Engineer: The target is the sugar-non-specific nuclease inhibitor NuiA-like protein from Adhaeribacter.

Target sequence: MAEVNAPAVDIFMKNLQERCEGLFYLSESEYPLEPIILEVSDTAAVTNADVLKLAGQPEDAPVEVVDLPYFLRNQTADVPDPDEFIQTMVQRFRDLQAFLLAQLQEVKVYRIGRREIQVYALGKLNQSQLAGFKTTSVET

Starting minibinder: GKEEKVSLEELKELIKSEDKKDYFKEFKENRKSLPTSKKLEELKKLAEFVRNDLPKYKVSPNYVRNVRLYIRVLLDEYEKELEEEEKKKQ

This is the structural model for those sequences.
């Protein structure tokens, strides 16, 4: 999947946008999942400092890196006796997770800062682009 | 239009009782003839109640979470609807 050309990138991003539409990450807040794509010089050489810079965050901001299934564990878990709305949201998160893990390499979730955590879920789309979604998790 | 079967205050009481799962659907159905801007105005008042007041009652945290999600999704839906209406005026 690292050899994606420009038309394939457009198709991937359109699909990602549709999958993120109307999804919200539930913490103490309800922030949308916003699809993103980031340009880098070499996806094989990306550091936490690079991500901080791309995210517009201070160089000394705390960063925690987790995998995508762990990050989405509460959005993808079985819910006892769910109504149709809740079950649809769970299934949409499961489908999004599967899509990202299938289409991107080395997906990492960067949790930046404290209390209002800026979240960047990113994987390697090709040699020069990271893609995924961003959101915010409020944890006080 | 003008005749709302379930008022905003009645919806707040139903939400406090924790025994009606169709608040999202009921809000939509009872207000389908209102302008989108008015639907959004009313929904924001309900969102304020859920954020500031609902946690003070004896309701489960999971229930509050689900109600927050219903409202967030509907807010997003109406905001997008309003944007589309404004684009058509241009």
């Amino acid at each position: 999947m690292a050899e994606v050309n420009a038309p394939a990138v457009d198709i991937f991003m359109k699909n990602l946008q549709e999958r993120c539409e109307g999804l919200f990450y539930l913490s103490e807040s309800e922030y949308p999942l916003e699809p993103i794509i980031l340009e880098v010089s070499d996806t094989a050489a990306v550091t936490n400092a690079d991500v901080l810079k791309l995210a517009g965050q201070p160089e000394d901001a705390p960063v925690e890196v987790v995998d995508l299934p762990y990050f989405l564990r509460n959005q993808t878990a079985d819910v006892p006796d769910p109504d149709e709305f809740i079950q649809t949201m769970v299934q949409r998160f499961r489908d999004l997770q599967a899509f990202l893990l299938a289409q991107l390499q080395e997906v990492k979730v960067y949790r930046i800062g404290r209390r209002e955590i800026q979240v960047y879920a990113l994987g390697k789309l090709n040699q020069s682009q990271l893609a995924g979604f961003k959101t915010t998790s409020v944890e006080t | 239009g003008k005749e709302e079967k379930v008022s905003l205050e009645e919806l707040k009481e139903l939400i406090k009782s924790e025994d009606k799962k169709d608040y999202f659907k009921e809000f939509k159905e009872n207000r389908k003839s209102l302008p989108t801007s008015k639907k959004l105005e009313e929904l924001k008042k309900l969102a304020e109640f859920v954020r500031n007041d609902l946690p003070k009652y004896k309701v489960s945290p999971n229930y509050v979470r689900n109600v927050r999600l219903y409202i967030r999704v509907l807010l997003d839906e109406y905001e997008k609807e309003l944007e589309e209406e404004e684009k058509k005026k241009q």

Analyst: All structures here are models, so every effect on binding is a prediction rather than a measurement.

Engineer: Binder Lys21, in a loop, has no steady target contact, while Lys80, in helix 4, forms a salt bridge with target Glu21. Does K21A+K80Q make predicted binding less effective?

Analyst: Yes, far less, and the variant has no reliable placement on the target. Neutral glutamine cannot keep the salt bridge, a plausible cause, though K21A may contribute.

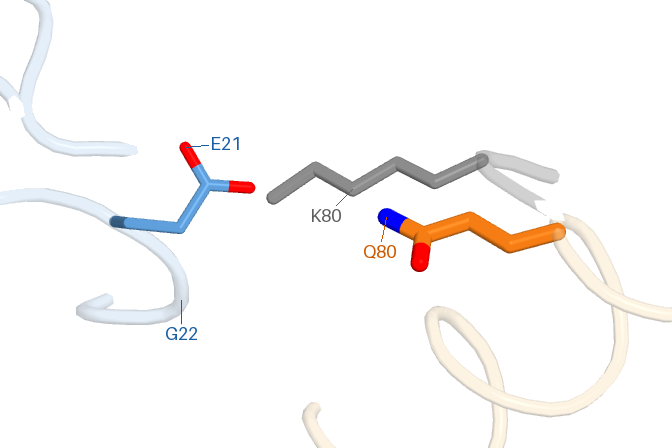
K80Q near target Glu21 and Gly22, with the old side chain gray, the new one orange and target residues blue. These views use one predicted model apiece and draw its polar contacts as dashes; some don't hold up in repeat predictions, and the text doesn't count them.

Engineer: Binder Arg68 hydrogen-bonds to the backbone of target Ser27 and Ser29 and pairs with Glu30. Binder Asp76 touches target Phe24, near the like-charged Glu21. Assume R68H+D76M is introduced. Is binding predicted to drop?

Analyst: Yes, steeply, leaving no dependable model of the complex. Histidine is shorter than arginine and mostly uncharged, so it probably cannot maintain those polar contacts. Methionine's share is unknown.

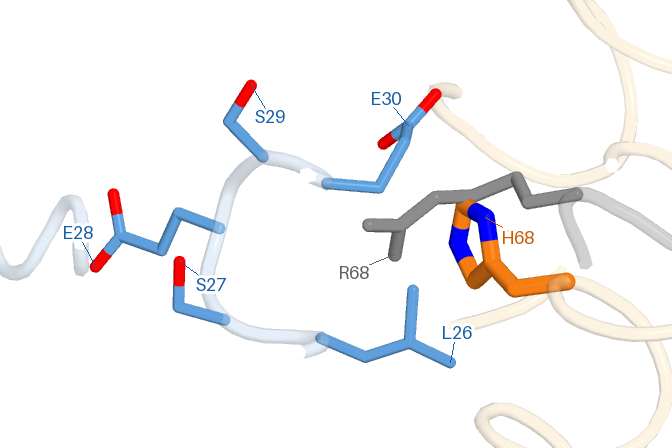
R68H beside target Leu26 through Glu30.

Engineer: If the binder carries R68L+D76S at those same positions, does predicted binding get stronger?

Analyst: No, it weakens greatly, and the binding arrangement is uncertain. Leucine offers neither charge nor side-chain hydrogen bonds, which again suggests that Arg68 matters, without isolating it.

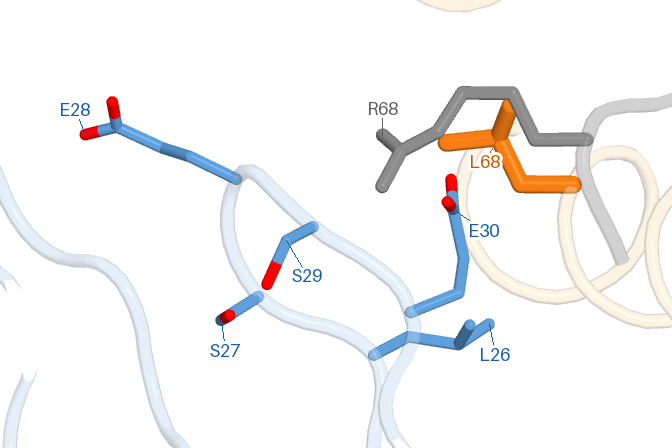
R68L beside target Leu26 through Glu30.

Engineer: Claim: with only D76N, at the residue near target Glu21 and Phe24, the variant and the parent are predicted to bind about equally. True or false?

Analyst: True, so the starting design remains the parent. Asn76 still touches target Phe24 and removes the like-charge pairing, while binder Leu69 loses contact with target Leu26. Removing that charge apparently isn't enough to help.

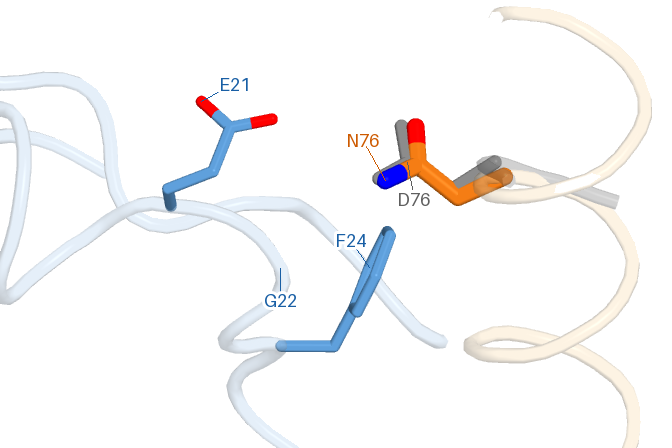
D76N with target Glu21, Gly22 and Phe24.

Engineer: K80W replaces the binder's salt-bridge partner for target Glu21. Does it make the modelled binder less effective?

Analyst: Yes, and its position on the target becomes doubtful. This single substitution suggests that a bulky aromatic ring cannot stand in for lysine's positive charge here.

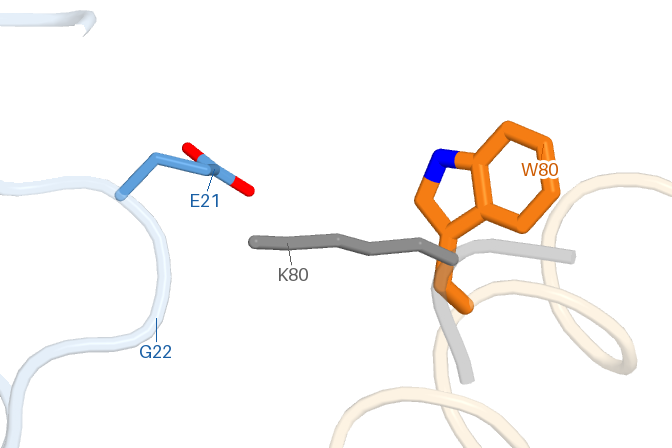
K80W near target Glu21 and Gly22.

Engineer: In helix 4, binder Leu69 rests against target Leu26, Phe85 and Met89, and Val73 against target Phe24 and Phe85. Assume L69V+V73L. Is binding predicted to drop?

Analyst: Yes, sharply, with no trustworthy arrangement emerging. Both positions stay hydrophobic, so shape probably matters: valine may leave a gap at 69, or leucine may crowd 73.

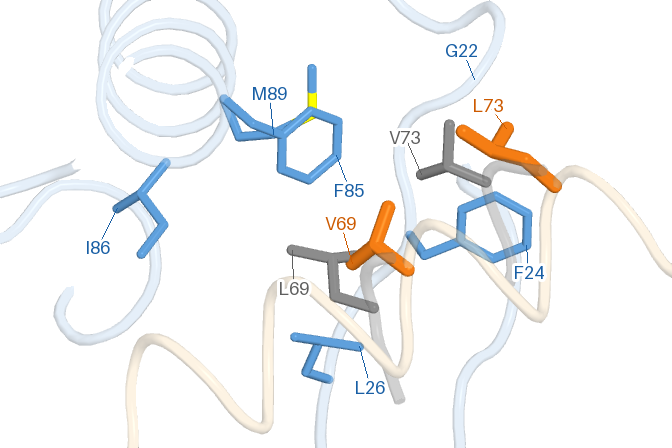
L69V+V73L among target residues including Phe24, Leu26, Phe85 and Met89.

Engineer: Binder Val73 meets those target phenylalanines, and Lys80 pairs with target Glu21. With V73S+K80H, is binding expected to get stronger?

Analyst: No, it is expected to weaken, and the complex cannot be modelled reliably. Serine offers little hydrophobic surface, and histidine is a poor substitute for lysine's charge. Either could be responsible.

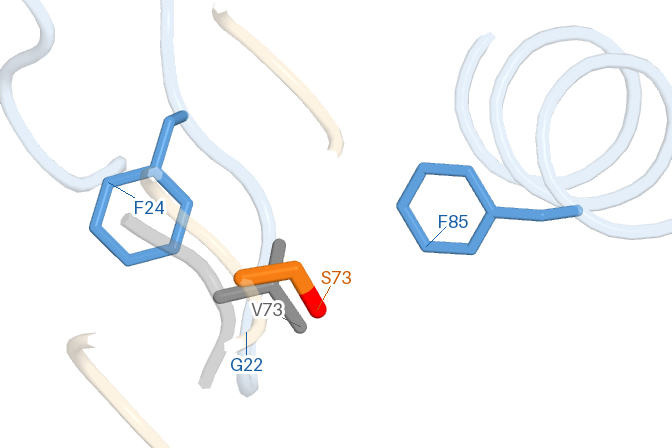
V73S with target Gly22, Phe24 and Phe85.

Engineer: Binder Tyr70 touches target Phe85, as does Leu69, which also meets Leu26 and Met89. Claim: L69E+Y70R leaves predicted binding about equal to the parent's. True or false?

Analyst: False; the variant is predicted to bind far worse, with no settled placement. Charged groups against this hydrophobic patch would probably lose their water without finding compensating partners.

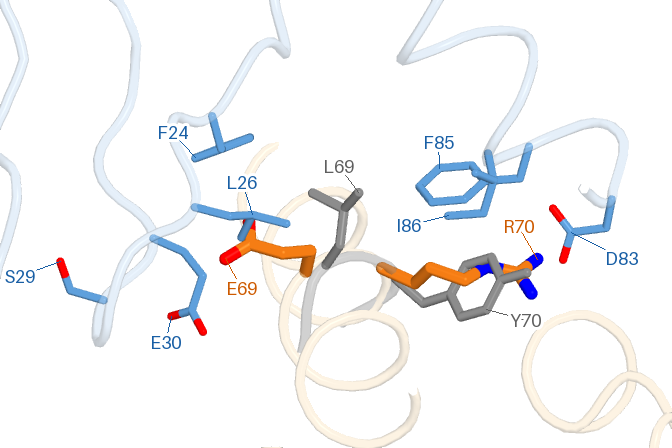
L69E+Y70R laid onto the parent's pose, near target residues including Leu26, Phe85 and Ile86.

Engineer: The binder's own Phe24, in helix 2, makes no steady target contact. Does F24K render it less effective in the predictions?

Analyst: No, more effective, and this variant becomes the parent. Lys24 forms a salt bridge with target Asp83 and leans against Phe85, although binder Leu69 loses contact with target Leu26. Lysine likely suits the spot because its charged tip reaches the acid while its carbon chain lies beside the ring.

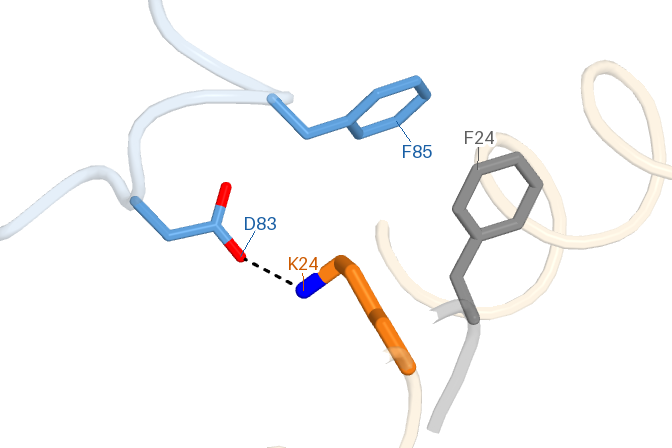
F24K with target Asp83 and Phe85.

Engineer: Binder Pro61, in helix 4, also lacks a steady target contact. Assume P61E is added. Is binding predicted to drop?

Analyst: No, it's predicted to stay level, and the substitution isn't kept. Glu61 doesn't engage the target either, which probably explains the tolerance.

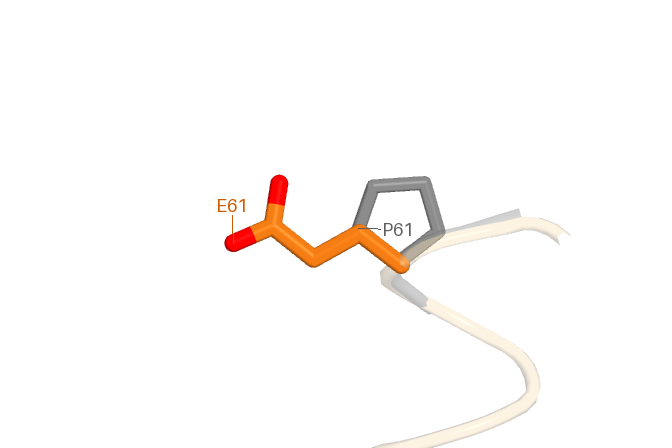
P61E, with no target residue close enough to be drawn.

Engineer: In this parent, binder Arg51, in helix 3, hydrogen-bonds to the backbone of target Glu28 and pairs with Glu30. Lys80 still pairs with target Glu21. Would R51E+K80G strengthen predicted binding?

Analyst: No, it would weaken greatly, with no credible bound arrangement. Glu51 may be repelled by the target's glutamates, while glycine gives up the Glu21 salt bridge and may loosen helix 4. Their effects can't be separated.

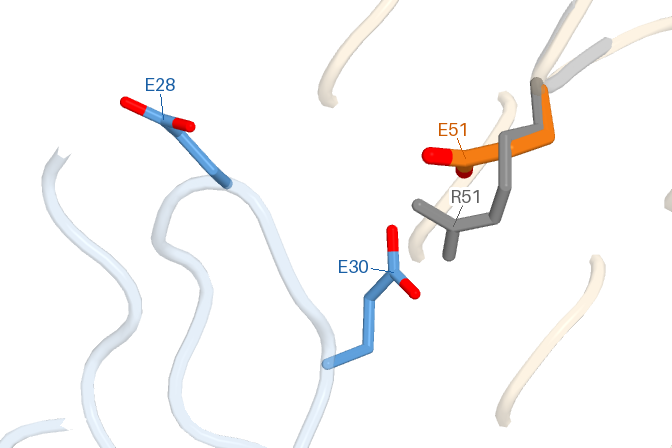
R51E laid onto the parent's pose, near target Glu28 and Glu30.

Engineer: Binder Tyr70 lies against target Phe85. Claim: the Y70F variant and the parent bind about equally in the models. True or false?

Analyst: False; the variant is predicted to bind worse. Phe70 still touches target Phe85, and the missing hydroxyl had no evident target partner, so the contacts don't explain the decline.

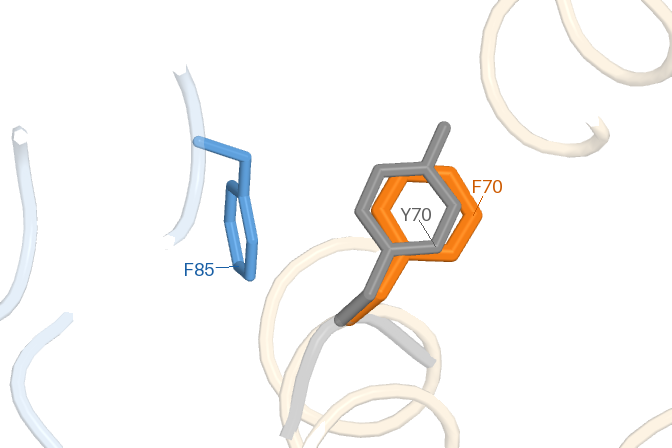
Y70F beside target Phe85.

Engineer: Binder Arg72 lies along target Phe24 and Glu30, and Val73 meets target Phe24 and Phe85. Does R72W+V73E make predicted binding less effective?

Analyst: Yes, much less, and the models give no clear placement. Tryptophan removes a positive charge near Glu30, and glutamate puts a negative one against aromatic rings. Both are plausible costs.

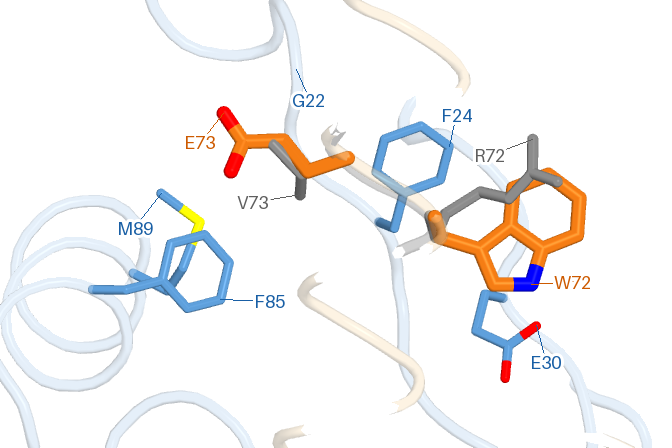
R72W+V73E laid onto the parent's pose, near target residues including Phe24, Glu30 and Phe85.

Engineer: Binder Asn66 touches target Ile86. Arg68 now hydrogen-bonds to the backbone of target Ser27 and Glu28, and still pairs with Glu30. Assume N66A+R68H. Is binding predicted to drop?

Analyst: Yes, heavily, and the complex is again uncertain. Losing arginine's reach and charge is a likely cause, though alanine may also fall short of Ile86.

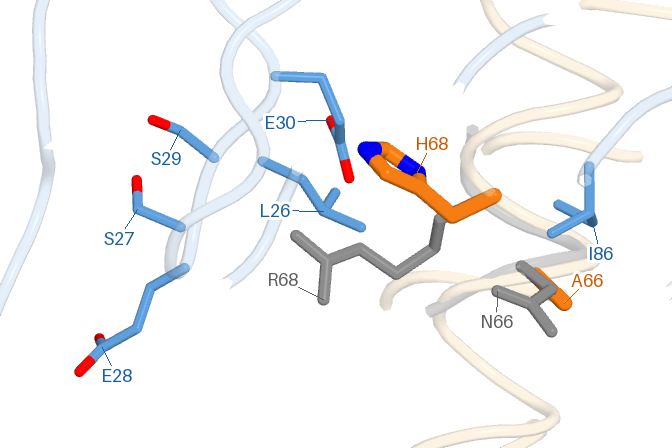
N66A+R68H laid onto the parent's pose, near target Leu26 through Glu30 and Ile86.

Engineer: Binder Arg51 contacts target Glu28 and Glu30, while Asn62, in helix 4, has no steady partner. With R51K+N62Q, would predicted binding get stronger?

Analyst: Yes, and both substitutions enter the parent. Gln62 reaches target Val79, perhaps thanks to its extra length. Lys51 makes no steady target contact, and binder Arg68 loses its hydrogen bond to target Glu28. Arg51's contacts therefore look dispensable, but neither substitution can take sole credit.

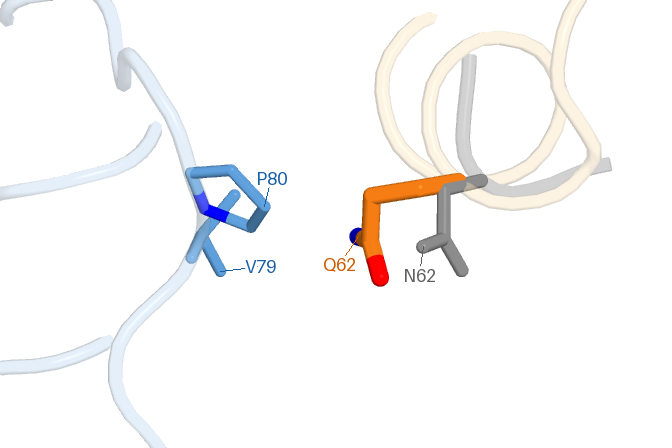
N62Q near target Val79 and Pro80.

Engineer: Binder Ser7, in a loop, has no steady target contact, and Asp76 still sits by target Phe24 and the like-charged Glu21. Claim: S7T+D76Y leaves predicted binding about equal. True or false?

Analyst: False; the variant is predicted to bind better, and both substitutions are kept. Tyr76 hydrogen-bonds to target Glu21 and rests against Glu21, Gly22 and Phe24. Binder Arg68 regains its bond to target Glu28, while Thr7 makes no steady contact. Since D76N changed little, tyrosine's ring and hydroxyl may matter more than removing the charge, although S7T could contribute.

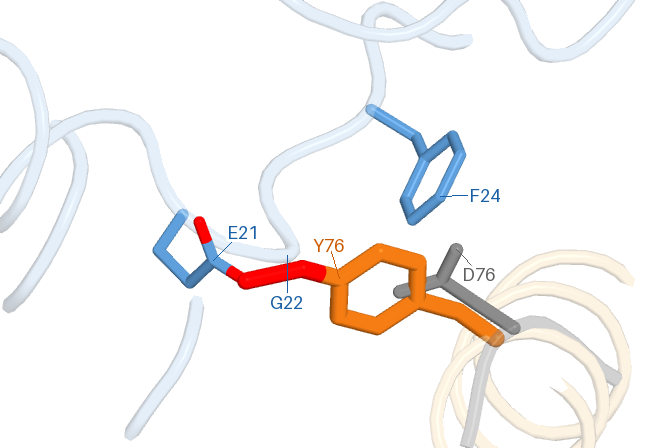
D76Y with target Glu21, Gly22 and Phe24.

Engineer: Which design is best overall?

Analyst: The one carrying S7T+F24K+R51K+N62Q+D76Y. It is predicted to bind far better than the start, with a confidently modelled interface.

Final sequence: GKEEKVTLEELKELIKSEDKKDYKKEFKENRKSLPTSKKLEELKKLAEFVKNDLPKYKVSPQYVRNVRLYIRVLLYEYEKELEEEEKKKQ

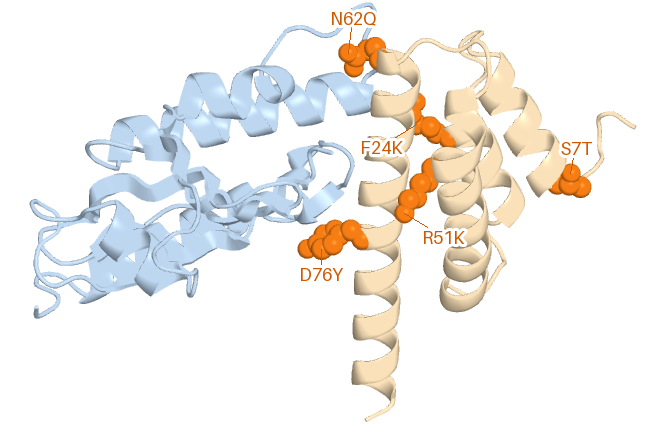
The final complex, with the target pale blue, the binder pale orange and the side chains that differ from the start as orange spheres.

Engineer: What does this target want from a binder?

Analyst: The predictions favor a hydrophobic helix face bordered by positive charges. Binder Leu69, Tyr70 and Val73 cover target Phe85, with Leu69 also reaching Met89 and Val73 reaching target Phe24. Binder Arg65, Asn66 and Arg72 extend that face over target Leu26, Ile86 and Phe24, respectively.

Around it, they favor long, basic side chains facing the target's acids: binder Arg68 for Glu30 and the neighboring backbone, Lys80 for Glu21, and Lys24 for Asp83. Binder Tyr76 and Gln62 add contacts at the edges, though each arrived with another substitution.

Avoid charges at binder positions 69, 70 and 73, reshaping Leu69 and Val73 together, or replacing Arg68, bearing in mind that this evidence comes from paired substitutions. Single substitutions support lysine at 24 and 80, and tyrosine rather than phenylalanine at 70.